Biochemist: A tryptophan sits on a loop of our target, an alpha/beta fold superfamily hydrolase from Pseudomonadota, and a nanobody is modelled against it.

The target sequence: MNKPQPHHLVIFSHGKESGPWGGKITRLAEVASTCGCDILSVDYQGMESAEQRITTCLDSIPEISGKLILVGSSMGAYVSIEVSQQVNPAGLFLLAPALGIPGYPNPSPKAVATSISVSHGWHDELIPAQVATNWAREHNATCHLYNDDHRLLNVIDQICVEFRYFLDSLLAV

The starting nanobody, numbered sequentially along its chain: QVQLQESGGGLVQAGGSLRLSCAASGSSISNEAVGWYRQAPGKQREFVAISLKSRGAAAGSVKGRFTISRDNAKNTVYLQMNSLEPEDTAVYYCNVYRDNRNYWGQGTQVTVSA

Computed backbone of the complex, before any changes:
Amino acid sequence: MNKPQPHHLVIFSHGKESGPWGGKITRLAEVASTCGCDILSVDYQGMESAEQRITTCLDSIPEISGKLILVGSSMGAYVSIEVSQQVNPAGLFLLAPALGIPGYPNPSPKAVATSISVSHGWHDELIPAQVATNWAREHNATCHLYNDDHRLLNVIDQICVEFRYFLDSLLAV
Amino acid sequence: QVQLQESGGGLVQAGGSLRLSCAASGSSISNEAVGWYRQAPGKQREFVAISLKSRGAAAGSVKGRFTISRDNAKNTVYLQMNSLEPEDTAVYYCNVYRDNRNYWGQGTQVTVSA
């Protein structure tokens, strides 16, 4: 039997008002693919609640033979954090995580991952940078702060460099 | 803005091959990720493959059987489907996401008989 199997898998979770192949995810998926990972970007469009998105992500995870990495932006980062509690991924790579938001099931969700990286903008008007840095410190996460806003579009090249390093470190023998 | 048209679907016996085309008009897709999805009756739409700028990637369930490619001069993305199984029966859609909008084609039916 020579059926290909997912080995290392990166799962992307997009934000509330974006889609599975927006600019940031497309850039990060290119990095993951170049590193030899399989990729899956879950389509959450039309799903209003974080709970629904968490369930959808969990139902989307296939059996794999290697390491699982979860990548999420904003609401998708929140989803990735919550999913991590059930799947214990090797890596959690978060962009502008939606923390401290009223109406989310858990304003300060606990992550479970071997390595955690947070990228956040100093000028994020939705999620104050202090919220992200406090969360990162509590989780012993690497935290990268950029001169950018919530969307992190001006620094995507730099984030891709950090993501490549993150993956190389996790996938090394 | 961009309009997508799938073609190449049809009826094929298990083990056979089909090549789907997604032709874009209205604007260039050379710098865009172009995806293939499929939806069987009564099921949710599922990811099949994505053509990124530098390479393609396929879902694990079809990896090794399906290959995605693009011809930027023709503004077209292709899905080569080999070793087809009855479980591959679905309507296949191509998609471009840009400027916070999804652009979907109308779909092309693929039917794989046992």

How do they meet?

Structural biologist: That tryptophan is W21. The nanobody's Y37 hydrogen-bonds to it, while F47, I50 and Y97 pack against it. CDR2 lies along the target helix bearing E30 and S33, and framework residues R45 and K63 form salt bridges with the target's D43 and D38. All structures and binding outcomes here are predictions, not measurements.

Biochemist: Each round alters the current lead, initially this nanobody. What does A33→P do in CDR1?

Structural biologist: Predicted binding is greatly improved. Alanine only grazes the target's T26, whereas proline packs against both T26 and W21, and the nanobody's L52 also reaches W21. The compact ring probably fills spare space and steadies the loop. This becomes the current lead.

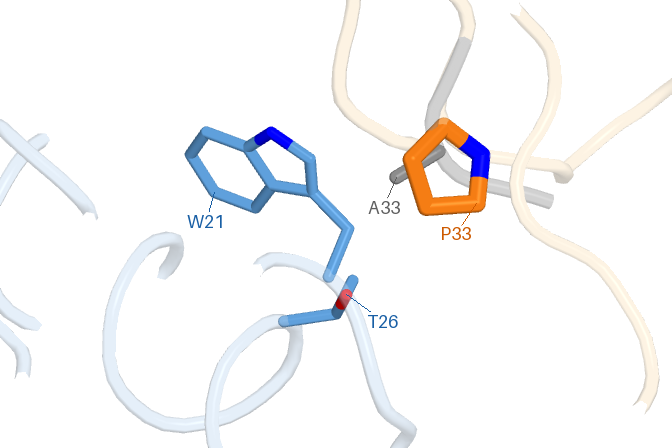
A33→P beside the target's W21 and T26, with the old side chain gray, the new one orange and target residues blue. These views use one predicted model apiece and draw its polar contacts as dashes; the discussion ignores those that don't recur across predictions.

Biochemist: What about P33→F + R55→A + Y97→G?

Structural biologist: Predicted binding is sharply reduced, with no reliable pose. The substitutions replace the proline, remove R55's contacts with the target's S33 and T34, and strip CDR3 of the tyrosine lying on the W21 loop. Any could be responsible, and none is kept.

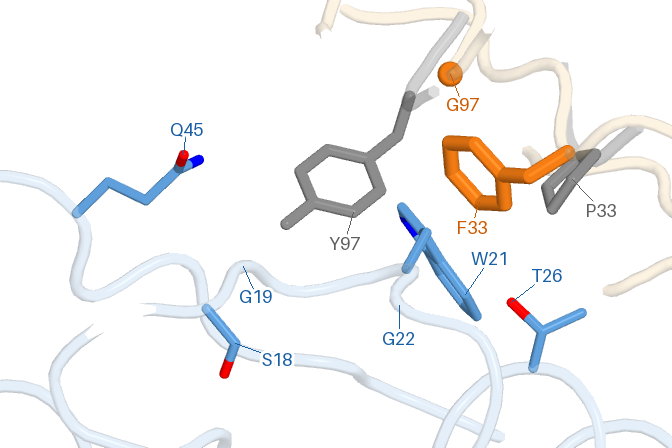
Y97→G + P33→F laid onto the earlier pose, near the target's G19, W21 and T26.

Biochemist: And K53→D, in CDR2?

Structural biologist: It reduces predicted binding. The backbone hydrogen bond to the target's E30 survives, but aspartate puts a negative charge near that glutamate. Repulsion is the likely cost, so lysine stays.

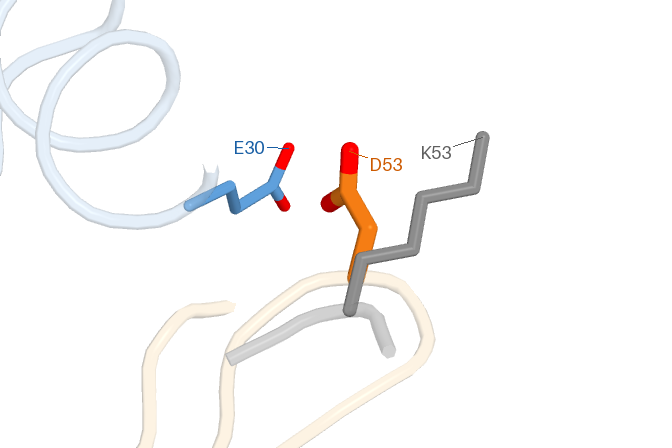
K53→D near the target's E30.

Biochemist: How does R55→Y + N102→Y fare?

Structural biologist: Predicted binding is heavily reduced, and no dependable pose emerges. In the lead, R55 hydrogen-bonds to the target's T34, and N102 in CDR3 to its Q45. Rigid aromatic rings may fit these polar spots poorly, though the two effects can't be separated.

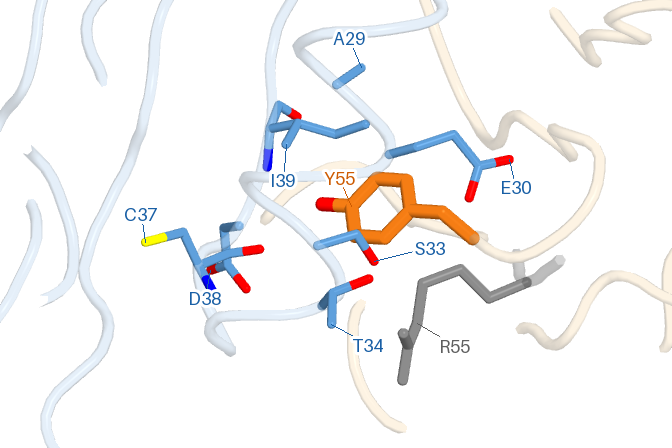
R55→Y laid onto the earlier pose, by the target's E30, S33 and T34.

Biochemist: Suppose we take L52→F + S54→A + Y97→G?

Structural biologist: That leaves predicted binding much reduced and the pose uncertain. L52 normally nestles against the target's W21, A29 and E30, where phenylalanine may be too large. Alanine lacks the hydroxyl with which S54 bonds to E30, and the Y97 ring is gone too. The lead stands.

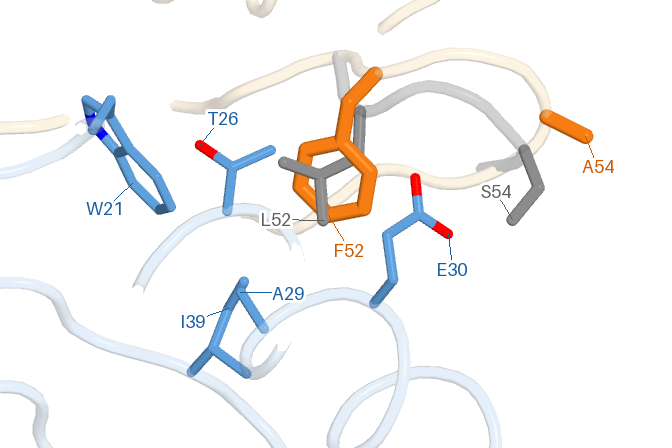
L52→F + S54→A laid onto the earlier pose, among the target's W21, A29 and E30.

Biochemist: What comes of R55→Q + A57→V in CDR2?

Structural biologist: A large improvement in predicted binding, making this the current lead. Arginine packed on the target's S33 and bonded to T34. Glutamine hydrogen-bonds to both and to the E30 backbone, while also packing against E30. Valine keeps alanine's contact with the target's I39, offering more hydrophobic surface. Either may drive the gain, which comes despite the nanobody's P33 losing touch with T26.

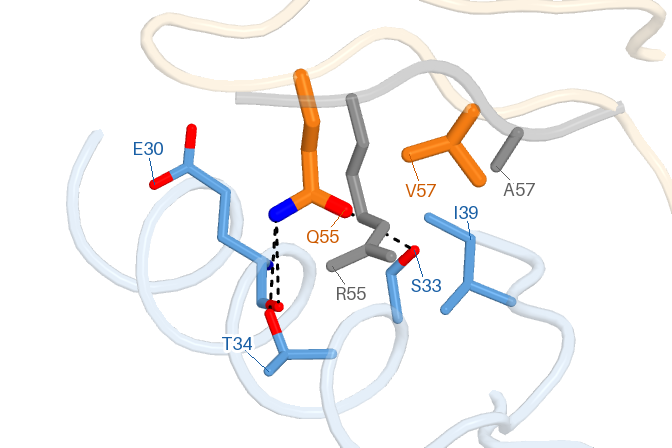
R55→Q + A57→V with the target's E30, S33, T34 and I39.

Biochemist: And E32→D + S54→R?

Structural biologist: Predicted binding is improved, and both carry forward. Neither acid at CDR1 position 32 makes a steady contact. Arginine retains serine's backbone bond to the target's E30 and replaces the side-chain hydrogen bond with a salt bridge and packing. That plausibly outweighs its closeness to the target's positive R27 and Y97's lost contact with G22, although the substitution isn't isolated.

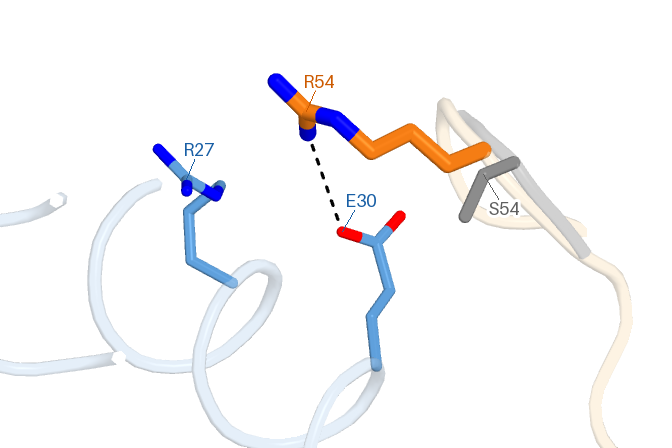
S54→R near the target's R27 and E30.

Biochemist: Where does I50→R + L52→M take us?

Structural biologist: To strongly reduced predicted binding, without a trustworthy pose. I50 rests on the target's W21, and L52 on W21, T26 and E30. Burying a charge in that hydrophobic cluster could be costly, though methionine may contribute. Both are dropped.

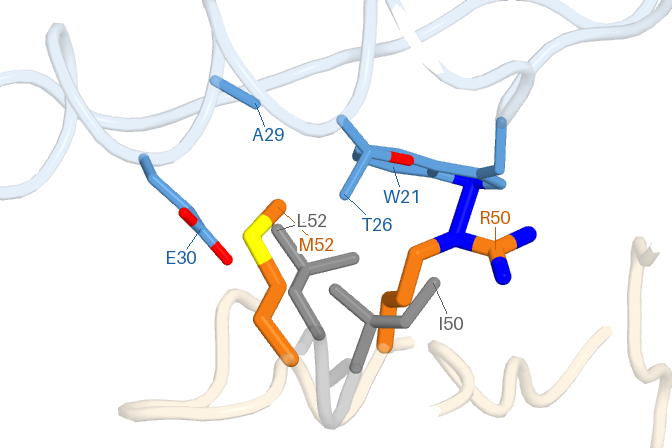
L52→M + I50→R laid onto the earlier pose, around the target's W21, T26 and E30.

Biochemist: In CDR3, what about Y97→F + R101→N?

Structural biologist: Predicted binding is reduced, so the lead is retained. Phenylalanine still packs on the target's G19, P20 and W21, but has no hydroxyl to bond to the G19 backbone. Position 101 loses only a glancing contact with the target's Q45, while N100 and N102 gain hydrogen bonds to it. I suspect the missing hydroxyl, without proof.

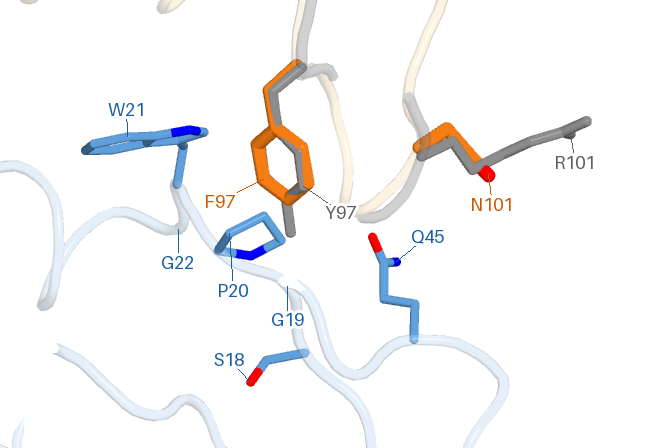
Y97→F + R101→N beside the target's G19, P20, W21 and Q45.

Biochemist: And I50→T alone?

Structural biologist: This reduces predicted binding and isn't kept. Threonine still touches the target's W21, but is smaller and more polar, so it probably covers the indole less well. Elsewhere, F47 and V57 gain contact with W21, K63 bonds to the target's G36 backbone, and V57 leaves the target's S33.

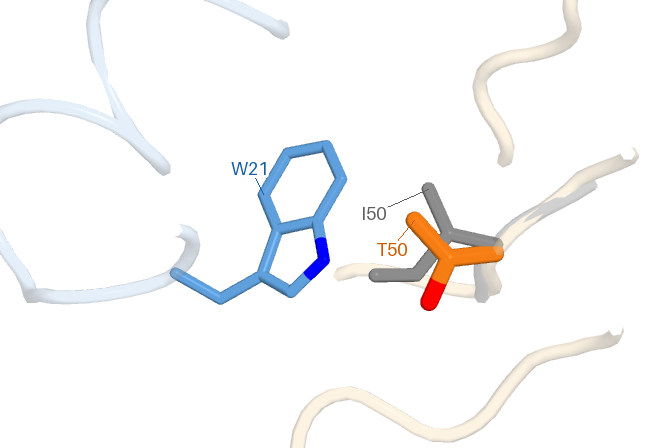
I50→T against the target's W21.

Biochemist: What happens with Q55→L + A58→P?

Structural biologist: Predicted binding is essentially unchanged, and the lead stays. Leucine packs on the target's E30 but gives up glutamine's hydrogen bonds to E30, S33 and T34. Position 58 has no steady contact either way, and N100 and N102 pick up bonds to the target's Q45. So glutamine's bonds may be dispensable, or their loss may be offset.

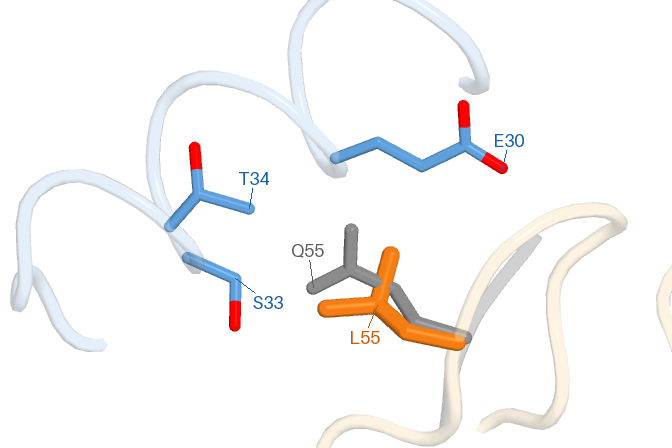
Q55→L by the target's E30, S33 and T34.

Biochemist: How about V34→A + R54→H + A58→P?

Structural biologist: Predicted binding is improved, giving a new current lead. Histidine keeps the backbone bond and packing with the target's E30, losing the salt bridge but also the like charge near R27. Nanobody positions 34 and 58 make no steady contact before or after. Meanwhile P33 regains the target's T26, F47 packs on W21 as L52 leaves it, and N100 bonds to Q45. Relieved repulsion or subtle reshaping could explain the gain.

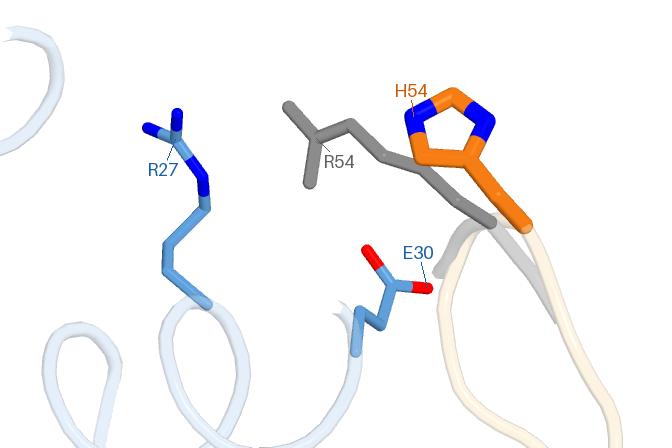
R54→H near the target's R27 and E30.

Biochemist: What does N102→R do by itself?

Structural biologist: Predicted binding is greatly reduced, and the nanobody docks differently. Asparagine hydrogen-bonds to the target's D43 and Q45, whereas arginine bonds to T26 and the W21 backbone. Despite the acidic D43 nearby, the longer side chain apparently doesn't suit the original arrangement. Asparagine stays.

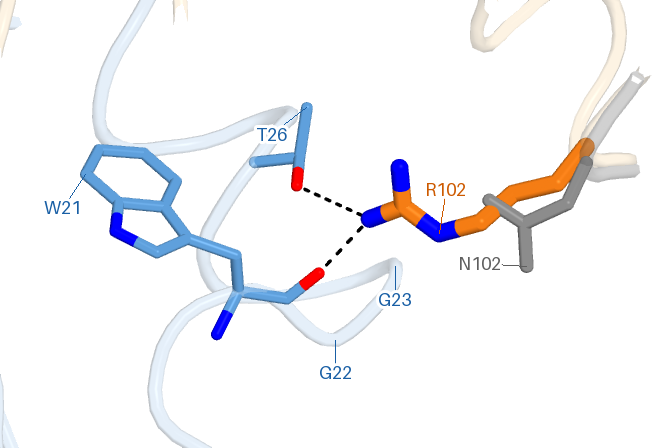
N102→R near the target's W21 and T26, with the old binder laid onto the new pose.

Biochemist: And Y97→A + N100→H?

Structural biologist: Here predicted binding is steeply reduced. Y97 held the target's G19, P20 and W21, and N100 bonded to its E17 backbone and Q45, but neither replacement makes a steady contact. The pose shifts, parting P33 from W21, Q55 from T34 and V57 from the target's S33. CDR3 seems to help position the other loops, and is left as it was.

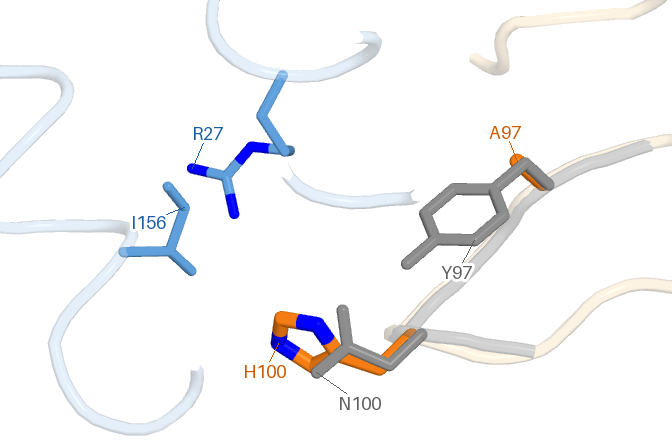
Y97→A + N100→H with the target's R27 and I156, the old binder laid onto the new pose.

Biochemist: What of P33→T + L52→R + Y97→L?

Structural biologist: Much reduced predicted binding, with no convincing pose to inspect. In the lead, P33 and L52 both pack on the target's T26, and P33 and Y97 on W21. Polar or charged groups may disturb that packing, and leucine can't supply tyrosine's hydrogen bond. The set is discarded.

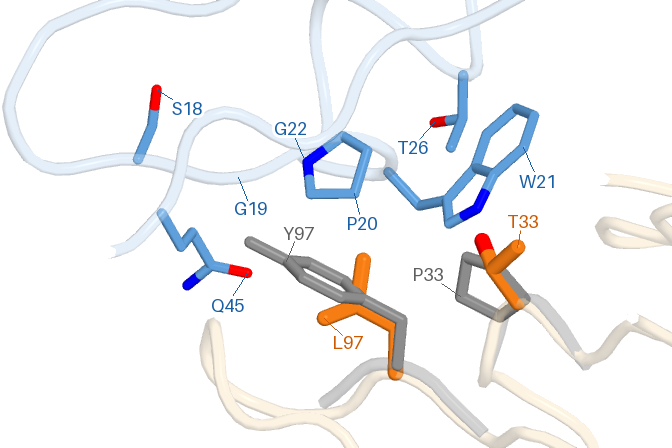
Y97→L + P33→T laid onto the earlier pose, near the target's G19, W21 and T26.

Biochemist: Now I50→W + L52→I + N100→L?

Structural biologist: Predicted binding is severely reduced and the docking is unresolved, so the lead holds. Tryptophan may crowd the target's W21, isoleucine changes the shape presented to T26 and E30, and leucine can't make N100's side-chain bond to the E17 backbone. Their shares are unknown.

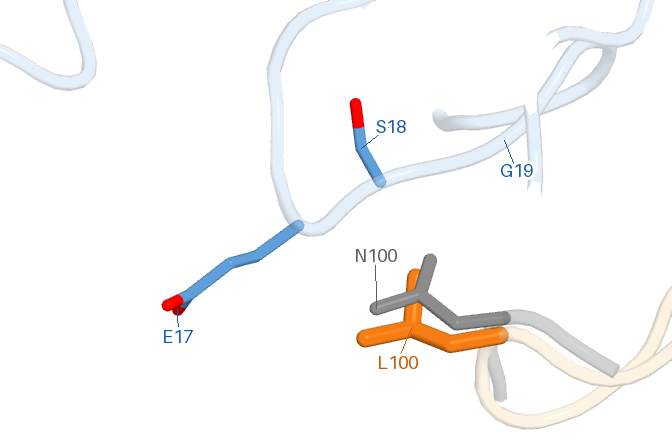
N100→L laid onto the earlier pose, by the target's E17, S18 and G19.

Biochemist: And H54→K + Q55→H + N102→R?

Structural biologist: These greatly reduce predicted binding and leave no credible pose. They alter two residues gripping the target's E30, plus the asparagine bonded to D43 and Q45. Since N102→R is damaging alone, it may suffice here, and we learn little about the other two.

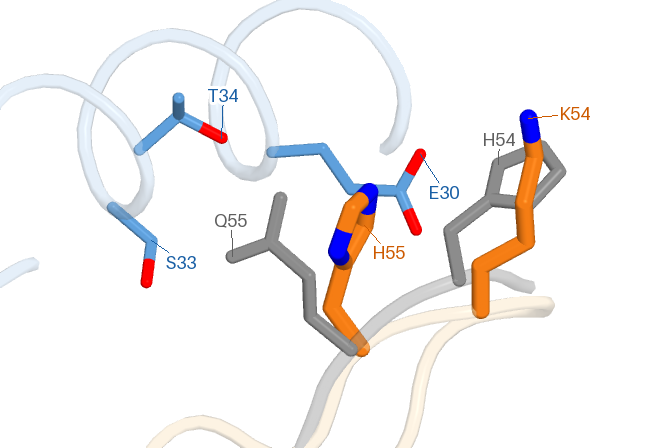
Q55→H + H54→K laid onto the earlier pose, along the target's E30, S33 and T34.

Biochemist: What does I50→S + Y97→E give?

Structural biologist: Predicted binding is again sharply reduced, with no settled pose. Both original residues pack on the target's W21. Small, polar serine and charged glutamate would probably leave its ring poorly covered, so neither is adopted.

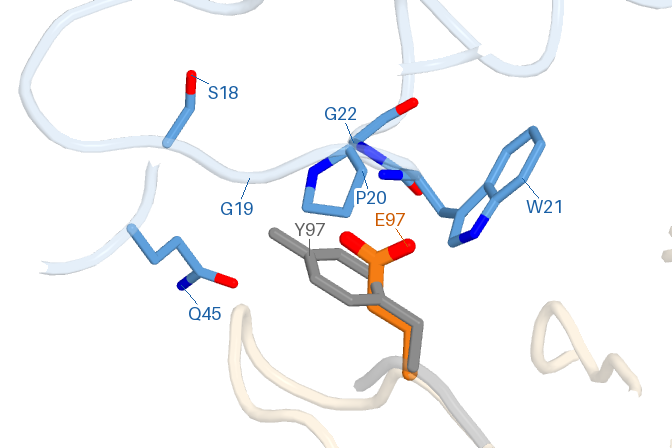
Y97→E laid onto the earlier pose, beside the target's G19, P20 and W21.

Biochemist: Which design comes out best overall?

Structural biologist: The lead carrying E32→D + A33→P + V34→A + S54→H + R55→Q + A57→V + A58→P. Its predicted binding is greatly improved over the start, and its interface is modelled with confidence.

Its sequence: QVQLQESGGGLVQAGGSLRLSCAASGSSISNDPAGWYRQAPGKQREFVAISLKHQGVPAGSVKGRFTISRDNAKNTVYLQMNSLEPEDTAVYYCNVYRDNRNYWGQGTQVTVSA

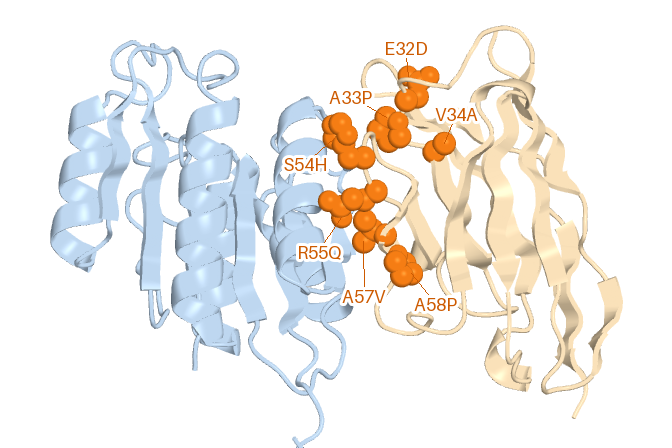
The final complex, with the target pale blue, the nanobody pale orange and side chains that differ from the start as orange spheres.

Biochemist: So what does this target want from a binder?

Structural biologist: The predictions favor a snug surround for the target's W21: proline at nanobody position 33, hydrophobic F47 and I50, a hydrogen bond from Y37, and tyrosine at 97, whose hydroxyl reaches the target's G19 backbone.

Along the target's helix, they favor L52 packing and backbone bonds from positions 53 to 55 to E30. Histidine serves at 54 without a salt bridge, and glutamine at 55, though leucine seems tolerated there. Beyond that, V57 covers the target's I39, K63 pairs with its D38, and small, polar N100 and N102 bond to its E17, D43 and Q45.

They argue against an acid at 53, a smaller polar residue at 50 and arginine at 102. Every variant lacking Y97 also has reduced predicted binding, though always alongside other substitutions, so keep that tyrosine.